Side-chain mutations in a minibinder against amicyanin

The site on amicyanin, a bacterial copper protein, is built mostly from loops and is largely nonpolar, with a histidine and a lysine among its hydrophobic side chains. A helical binder has to cover this uneven surface closely without leaving polar groups buried and unpaired.

The target sequence is: MAMGSLMTSLQLPLLLALLWAGNGLASAADHQITITGMKFRSPPAELHFGDVIVWRNDDIFTHTATARDTSFDIDLPAKSEGRMTLSQAGAVDFYCRFHPAVTGKLDVRP

The starting binder, of 86 residues, is: QEREYFRRLISGLSPEAREIIERQYETSPPMAQLRRLMEEAIAKGGEGSEELRKLKETMRDYISYLLEEHGLDDTEELDARFEALQ

Co-folded model of the target and the binder:
């Protein structure tokens, strides 16, 4: 009884330390933004600096994801994917160069 | 035939909308691609194929985009006709 109690007490702080250490791991998340029906789909998830956007074009038409501030310009042939690491915090508006009424917005947190 | 379907789909739209959409149907690369794929779908699976059904939806979506791009307000009529032809 006493020896098992001492071992439990010693292991509890180690377990908490591992949980805190795990919280400190920087892990990029993938966020999919899909183009269907001539629209960028998916409500924005919370986006963070270093995350990856997976642009997926499910249309039969060629699209782009092009930032109005020129920070990115991803070509998206029909039925293709493109990946982009978020390297800027802040809000950026984007559009398709071939279809300017096809628009969206990223809001990237630090 | 895909051309007959197209004409029925746009038949209730305003004259201005029909003129713009018909010109796109005849001349634009996106419409040419769509027409080719619809012909292929009919040849493979017939007029009732699932591939053709999806391409009809794609055609409605592209026409809706063209209406928006040109500031035309025919989208409600387009959607009603699309549903009627299903």
């Amino acid at each position: 009884m006493a020896m098992g109690s001492l071992m439990t007490s010693l292991q509890l702080p180690l377990l908490l330390a591992l949980l805190w250490a795990g919280n400190g791991l920087a892990s990029a998340a993938d966020h999919q933004i899909t183009i269907t029906g001539m629209k960028f789909r998916s409500p924005p998830a919370e986006l963070h600096f270093g995350d990856v956007i997976v642009w997926r074009n499910d249309d039969i038409f060629t699209h782009t994801a092009t930032a109005r501030d020129t920070s990115f310009d991803i070509d998206l042939p029909a039925k293709s994917e493109g990946r982009m690491t978020l390297s800027q915090a802040g809000a950026v508006d984007f559009y398709c160069r071939f279809h300017p009424a096809v628009t969206g917005k990223l809001d990237v947190r630090p | 035939q895909e051309r007959e379907y197209f004409r029925r789909l746009i038949s209730g739209l305003s004259p201005e909308a029909r003129e713009i959409i018909e010109r796109q149907y005849e001349t634009s690369p996106p419409m040419a691609q769509l027409r080719r794929l619809m012909e292929e779908a009919i040849a493979k699976g017939g007029e009732g194929s699932e591939e053709l059904r999806k391409l009809k939806e794609t055609m409605r979506d592209y026409i809706s985009y063209l209406l928006e791009e040109h500031g035309l307000d025919d989208t409600e009529e387009l959607d009603a006709r699309f549903e009627a032809l299903q």

All structures here are predicted, and each outcome comes from a model's score for the interface, with no experiment to confirm it.

In the starting complex, helix 3 of the binder rests P30 on target F61 and L34 on target I60, while its Q33 hydrogen-bonds to the I60 backbone. From binder helix 4, T58 touches target I60 and F61, D61 lies against target G37, Y62 meets target M38 and F61, and Y65 spans target M38, H99, A101 and V102. Every mutation is in the binder, and each design is compared with the baseline, the best design up to that point.

Q1→S/L85→A is superior to the starting design by the score. Binder position 1 is in a loop and position 85 in helix 5, and neither has a lasting contact with the target before or after. The contacts do not explain the gain, which cannot be assigned to either mutation. Both are carried into the baseline.

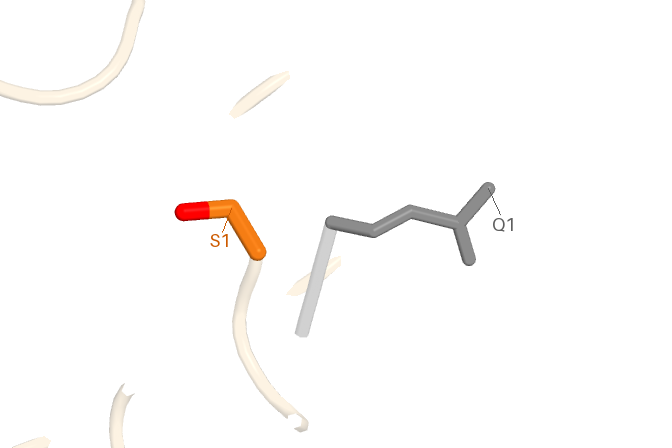
Q1→S, with no target residue near enough to draw; close-ups show the old side chain in gray, the new one in orange and target residues in blue. Only one of the repeated predictions is pictured each time, with dashes for its possible hydrogen bonds; the text goes by what most predictions agree on, which may be fewer bonds.

E77→N is predicted to bind worse and is dropped. It removes a negative charge from helix 5, but neither side chain engages the target, so the interface offers no explanation.

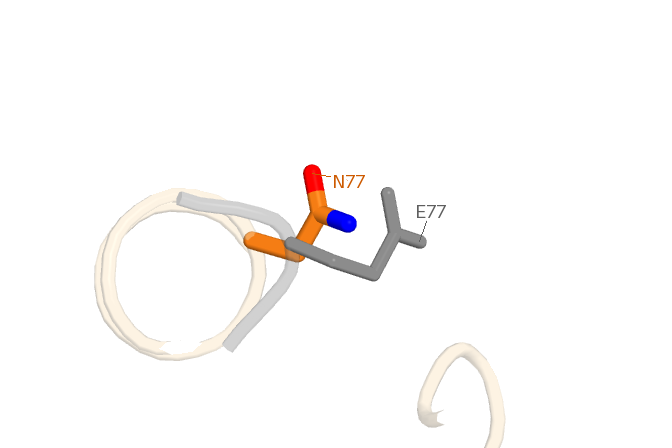
E77→N, with no target residue within drawing range.

With D61→Y/Y65→F, predicted affinity decreases sharply. The pair puts a bulky ring where the binder's aspartate met target G37 and takes the hydroxyl off the tyrosine that covered target M38, H99, A101 and V102. The model no longer places the binder reliably, and either mutation could be responsible. Neither is kept.

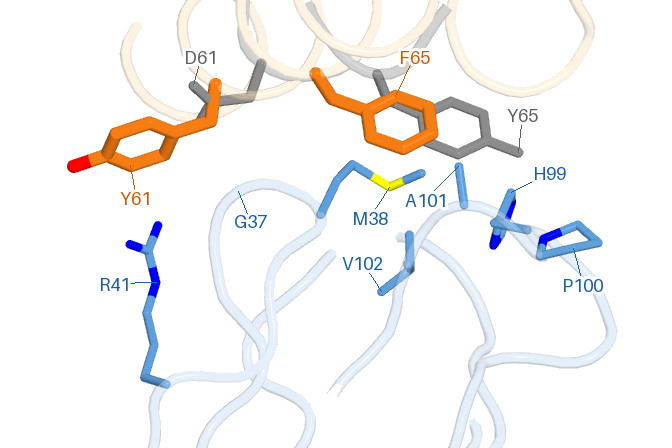
D61→Y/Y65→F, shown with target G37, M38, R41, H99, P100, A101 and V102.

Y65→F alone is also far inferior by the score and is discarded. The binding arrangement again becomes uncertain, so this mutation is enough to produce a loss of that kind. Since only the hydroxyl is removed, that group presumably contributes polarity or fit near the target's H99 loop, although no hydrogen bond is identified for it.

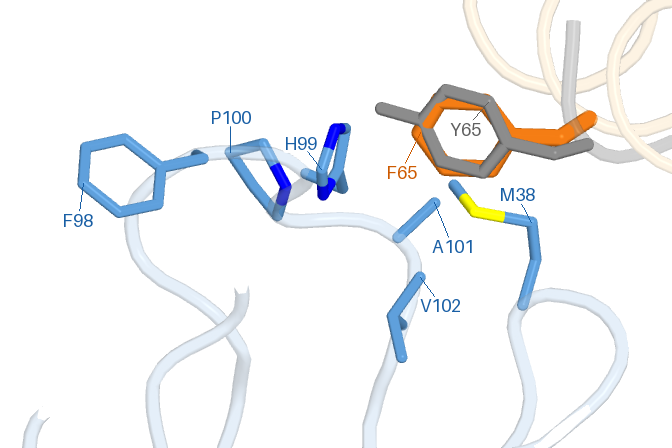
Y65→F, shown with target M38, F98, H99, P100, A101 and V102.

T58→L/Y62→F is predicted to bind much worse, and the baseline stands. These neighbors on helix 4 originally share target F61, with T58 also touching target I60 and Y62 touching target M38. Both replacements are more hydrophobic, yet no dependable complex results. Crowding by the leucine and loss of the tyrosine hydroxyl are both plausible causes, and this design cannot separate them.

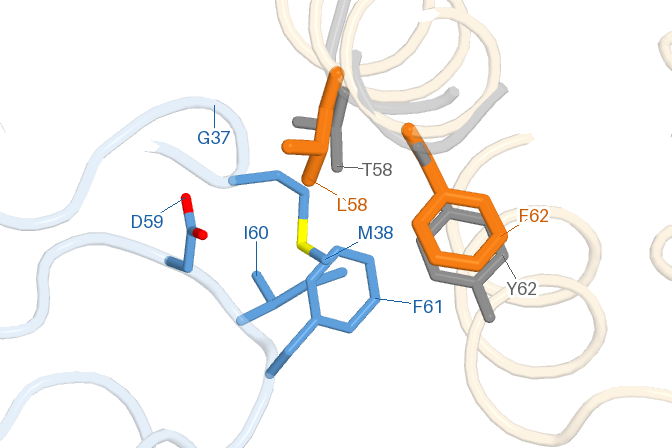
T58→L/Y62→F, shown with target G37, M38, D59, I60 and F61.

Predicted affinity increases with T58→S, which joins the baseline. Serine keeps the hydroxyl and lacks the methyl branch, and it still touches target I60 while giving up target F61. In the new baseline, binder L34 reaches both target residues. A smaller side chain at 58 may let the two helices settle more closely around this hydrophobic pair.

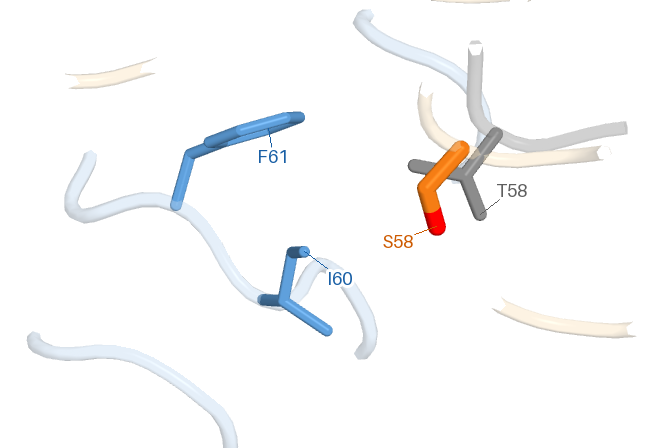
T58→S, shown with target I60 and F61.

E69→D leaves the score essentially unchanged and is not adopted. The glutamate on helix 4 only grazes target P100, and the shorter aspartate grazes target A101 instead. This position appears too peripheral for the length of its acid to matter.

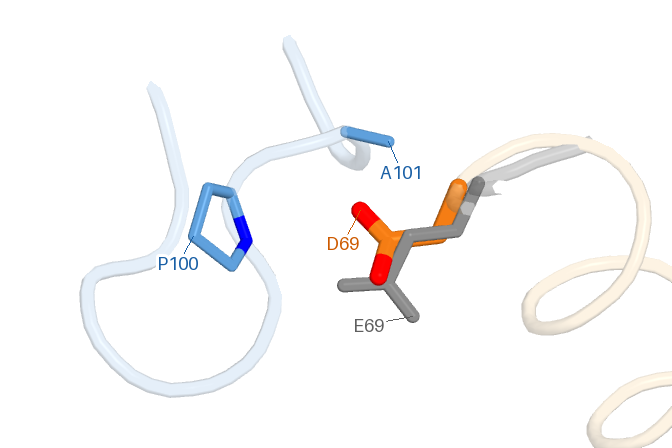
E69→D, shown with target P100 and A101.

L55→K/E68→D is inferior by the score and is set aside. On helix 4, L55 had brushed target I60 and E68 had formed a salt bridge with target K39, whereas neither replacement holds a contact. Binder S58 also loses touch with target I60. The cost could come from a charge near the hydrophobic patch, from an acid too short to reach the lysine, or from both.

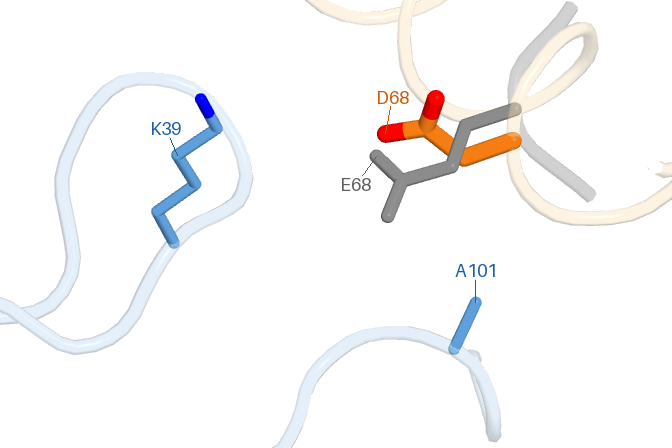
E68→D, shown with target K39 and A101.

Y62→W causes a large decrease in predicted affinity and is not retained. Tyrosine bridges target M38 and F61, but tryptophan touches only F61. The larger ring system probably cannot sit in the same space, so the extra aromatic surface comes at the expense of the methionine contact.

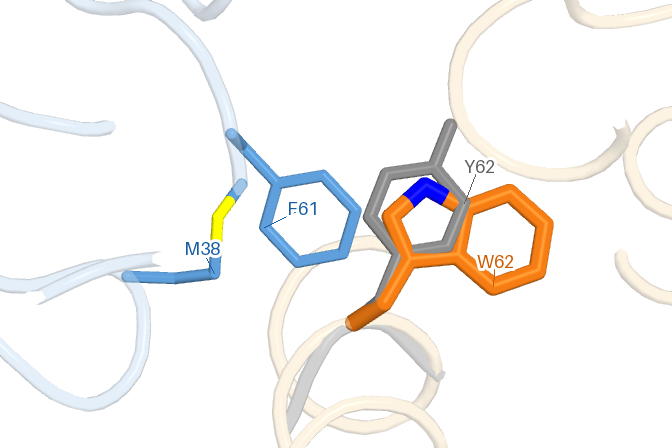
Y62→W, shown with target M38 and F61.

D61→M is predicted to bind much worse, so the aspartate stays. It had lain against target G37, and with methionine the binder's position is poorly defined. Glycine offers little but backbone to a partner, which may suit a short polar side chain better than a long hydrophobic one.

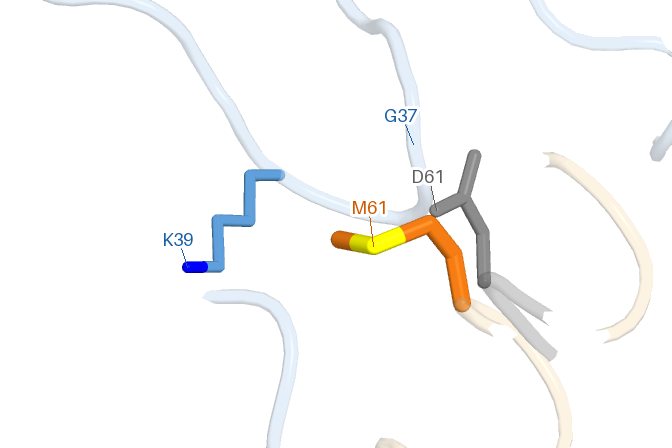
D61→M, shown with target G37 and K39.

S58→V is inferior by the score, and serine remains. Valine touches both target I60 and F61, as threonine did, but binder L34 loses its contacts with both. Serine thus outperforms two β-branched residues, and the design containing leucine here also fared badly. Together these suggest that bulk at 58 competes with L34 for the same patch.

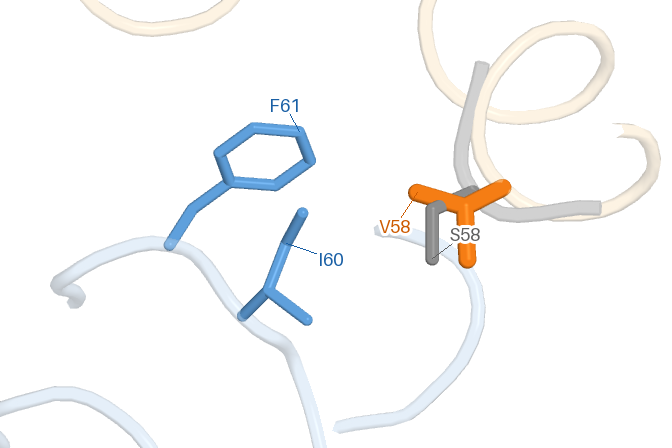
S58→V, shown with target I60 and F61.

H70→F/A85→L is predicted to bind about as well as the baseline and is not carried forward. Position 70 on helix 4 and position 85 on helix 5 stay clear of the target in both forms. Restoring the original leucine has no evident cost in this pairing, which hints that the alanine at 85 matters little.

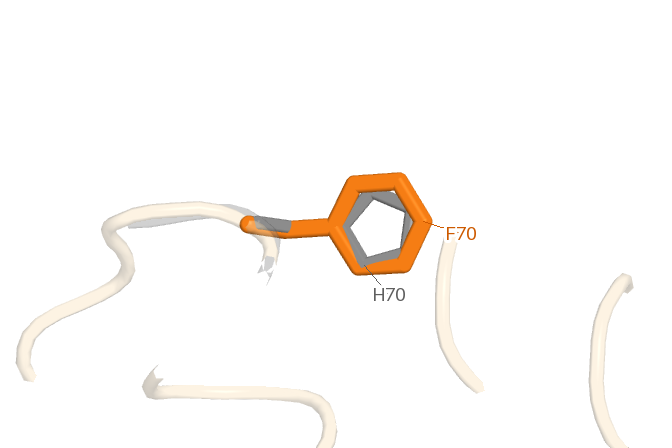
H70→F, with no target residue near enough to show.

For Y65→L, predicted affinity decreases greatly, and the mutation is dropped. Leucine meets the same target residues as tyrosine, namely M38, H99, A101 and V102, while the salt bridge from binder E68 to target K39 disappears. Given the phenylalanine result as well, hydrophobic contact alone seems insufficient here, and the flat ring and its hydroxyl may both help seat helix 4.

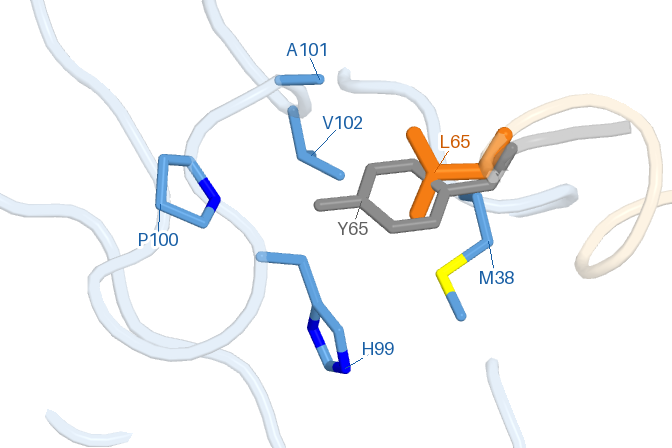
Y65→L, shown with target M38, H99, P100, A101 and V102.

L34→F is far inferior by the score and is not kept. Leucine on helix 3 fits against target I60 and F61, whereas phenylalanine leaves the model unsure where the binder sits. A larger, more rigid side chain is probably hard to accommodate at this spot.

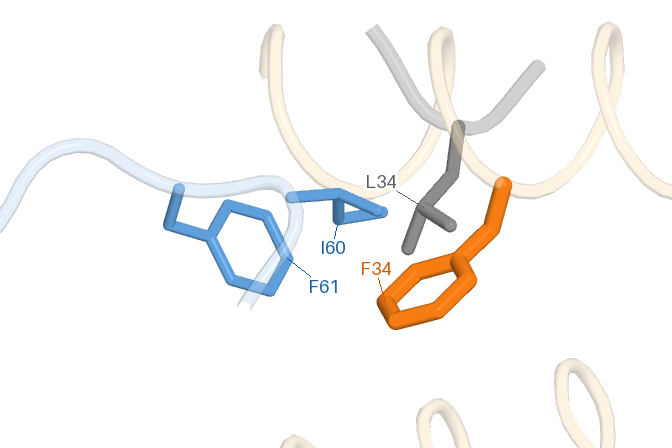
L34→F, shown with target I60 and F61.

P30→E is predicted to bind much better and enters the baseline. Glutamate preserves the contact that proline made with target F61 and adds a hydrogen bond to target H99. Its methylene groups can lie against the aromatic ring while its carboxylate reaches the histidine, a combination that likely accounts for the gain. Removing proline may also ease the backbone of helix 3.

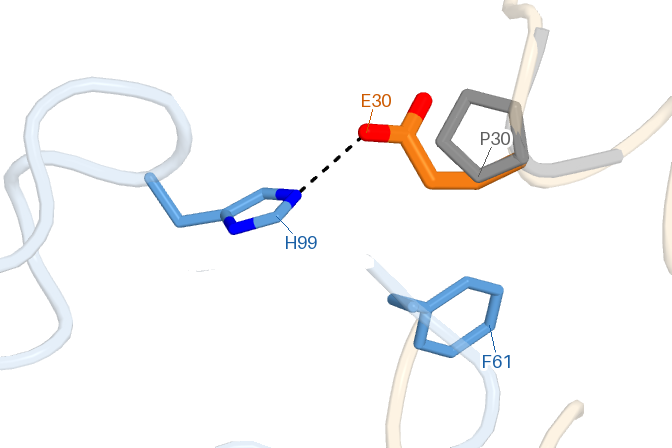
P30→E, shown with target F61 and H99.

Q33→E/L34→F brings a large decrease in predicted affinity, and neither mutation is adopted. Binder Q33 had hydrogen-bonded to the backbone of target I60, and glutamate, which lacks the amide donor, makes no lasting contact. F34 does reach target I60 and F61 in this design, but binder S58 loses I60, consistent with crowding. Because L34→F was already very costly alone, the share due to Q33→E is unknown.

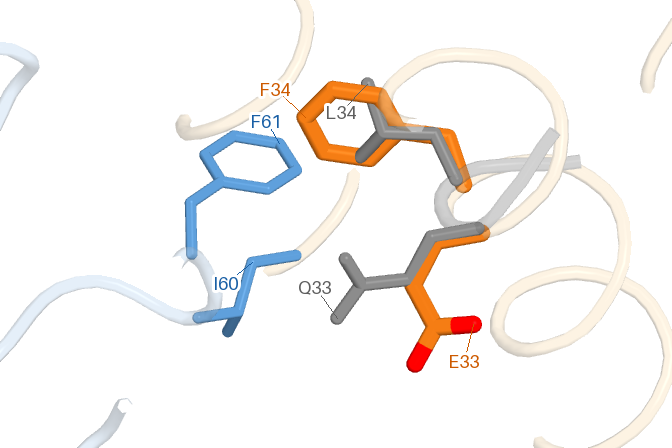
Q33→E/L34→F, shown with target I60 and F61.

Y65→F, now on the baseline containing E30, is predicted to bind worse, and tyrosine is retained. This time the complex holds together, with phenylalanine covering the same target M38, H99, A101 and V102. The penalty is milder than before, perhaps because E30 helps anchor the binder. The hydroxyl still appears useful, though the contacts do not show why.

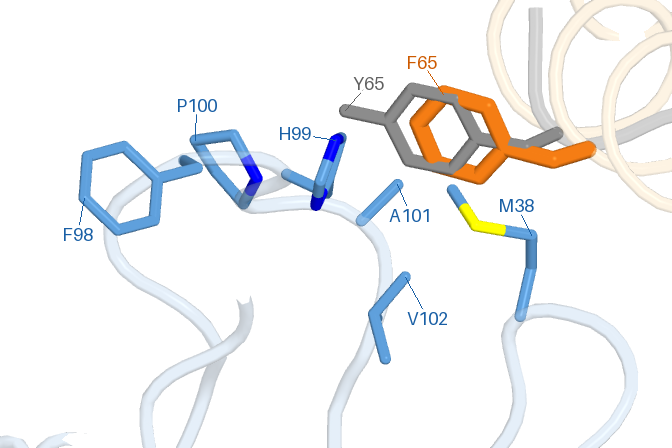
Y65→F, shown with target M38, F98, H99, P100, A101 and V102.

E30→N/D61→Y is inferior by the score and is discarded. Asparagine keeps both the contact with target F61 and the hydrogen bond to target H99, and tyrosine lies against target G37 as aspartate did. With the partners unchanged, the cause is unclear. A neutral amide may pair less well with the histidine, or the ring may fit poorly against the glycine, in keeping with the methionine result.

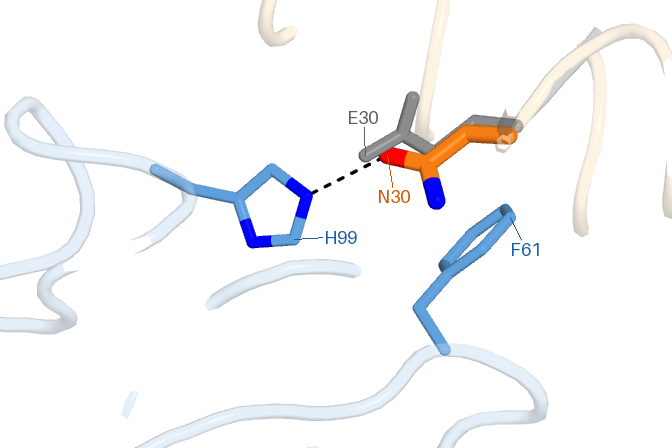
E30→N, shown with target F61 and H99.

E68→D alone makes no appreciable difference to predicted affinity, and the baseline keeps its glutamate. The shorter acid gives up the salt bridge to target K39, so that interaction appears dispensable in this background. This points toward L55→K as the source of the earlier paired loss, although the baseline has changed since then.

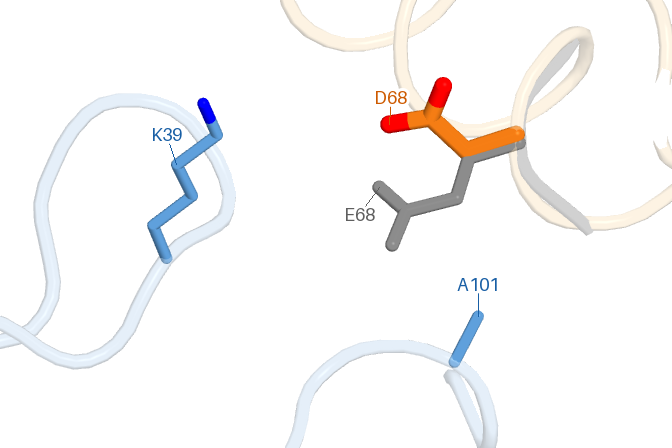
E68→D, shown with target K39 and A101.

The best design overall carries Q1→S/P30→E/T58→S/L85→A. It is predicted to bind much better than the starting binder, and its interface is modelled with confidence.

Its sequence is: SEREYFRRLISGLSPEAREIIERQYETSPEMAQLRRLMEEAIAKGGEGSEELRKLKESMRDYISYLLEEHGLDDTEELDARFEAAQ

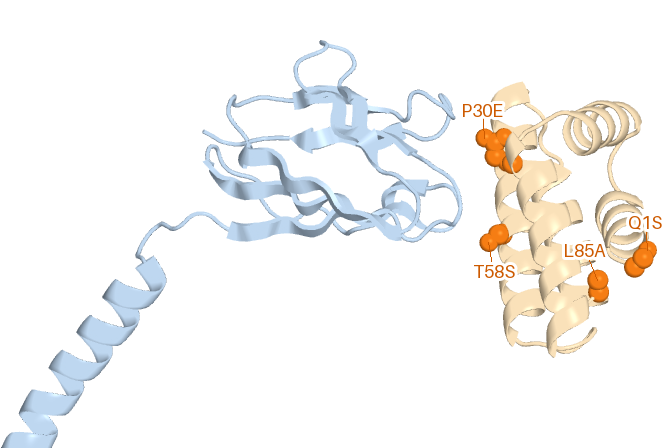
The final complex, with the target in pale blue, the binder in pale orange and side chains that differ from the start as orange spheres.

For this site, the predictions favor closely sized side chains around target I60 and F61, together with a polar partner for target H99. Glutamate at binder position 30 supplies that partner while still touching F61, and it gives the one large gain. Leucine at 34 covers I60 and F61, a small serine at 58 appears to leave it room, and glutamine at 33 bonds to the I60 backbone. On helix 4, the preferred residues are aspartate at 61 against target G37, tyrosine at 62 across target M38 and F61, and tyrosine at 65 over target M38, H99, A101 and V102.

The predictions disfavor added bulk at binder positions 34, 58, 61 and 62 and replacement of Y65 with a purely hydrophobic residue, and they give weaker grounds for avoiding lysine at 55. The acids at 68 and 69 tolerate shortening, even at the price of the salt bridge to target K39.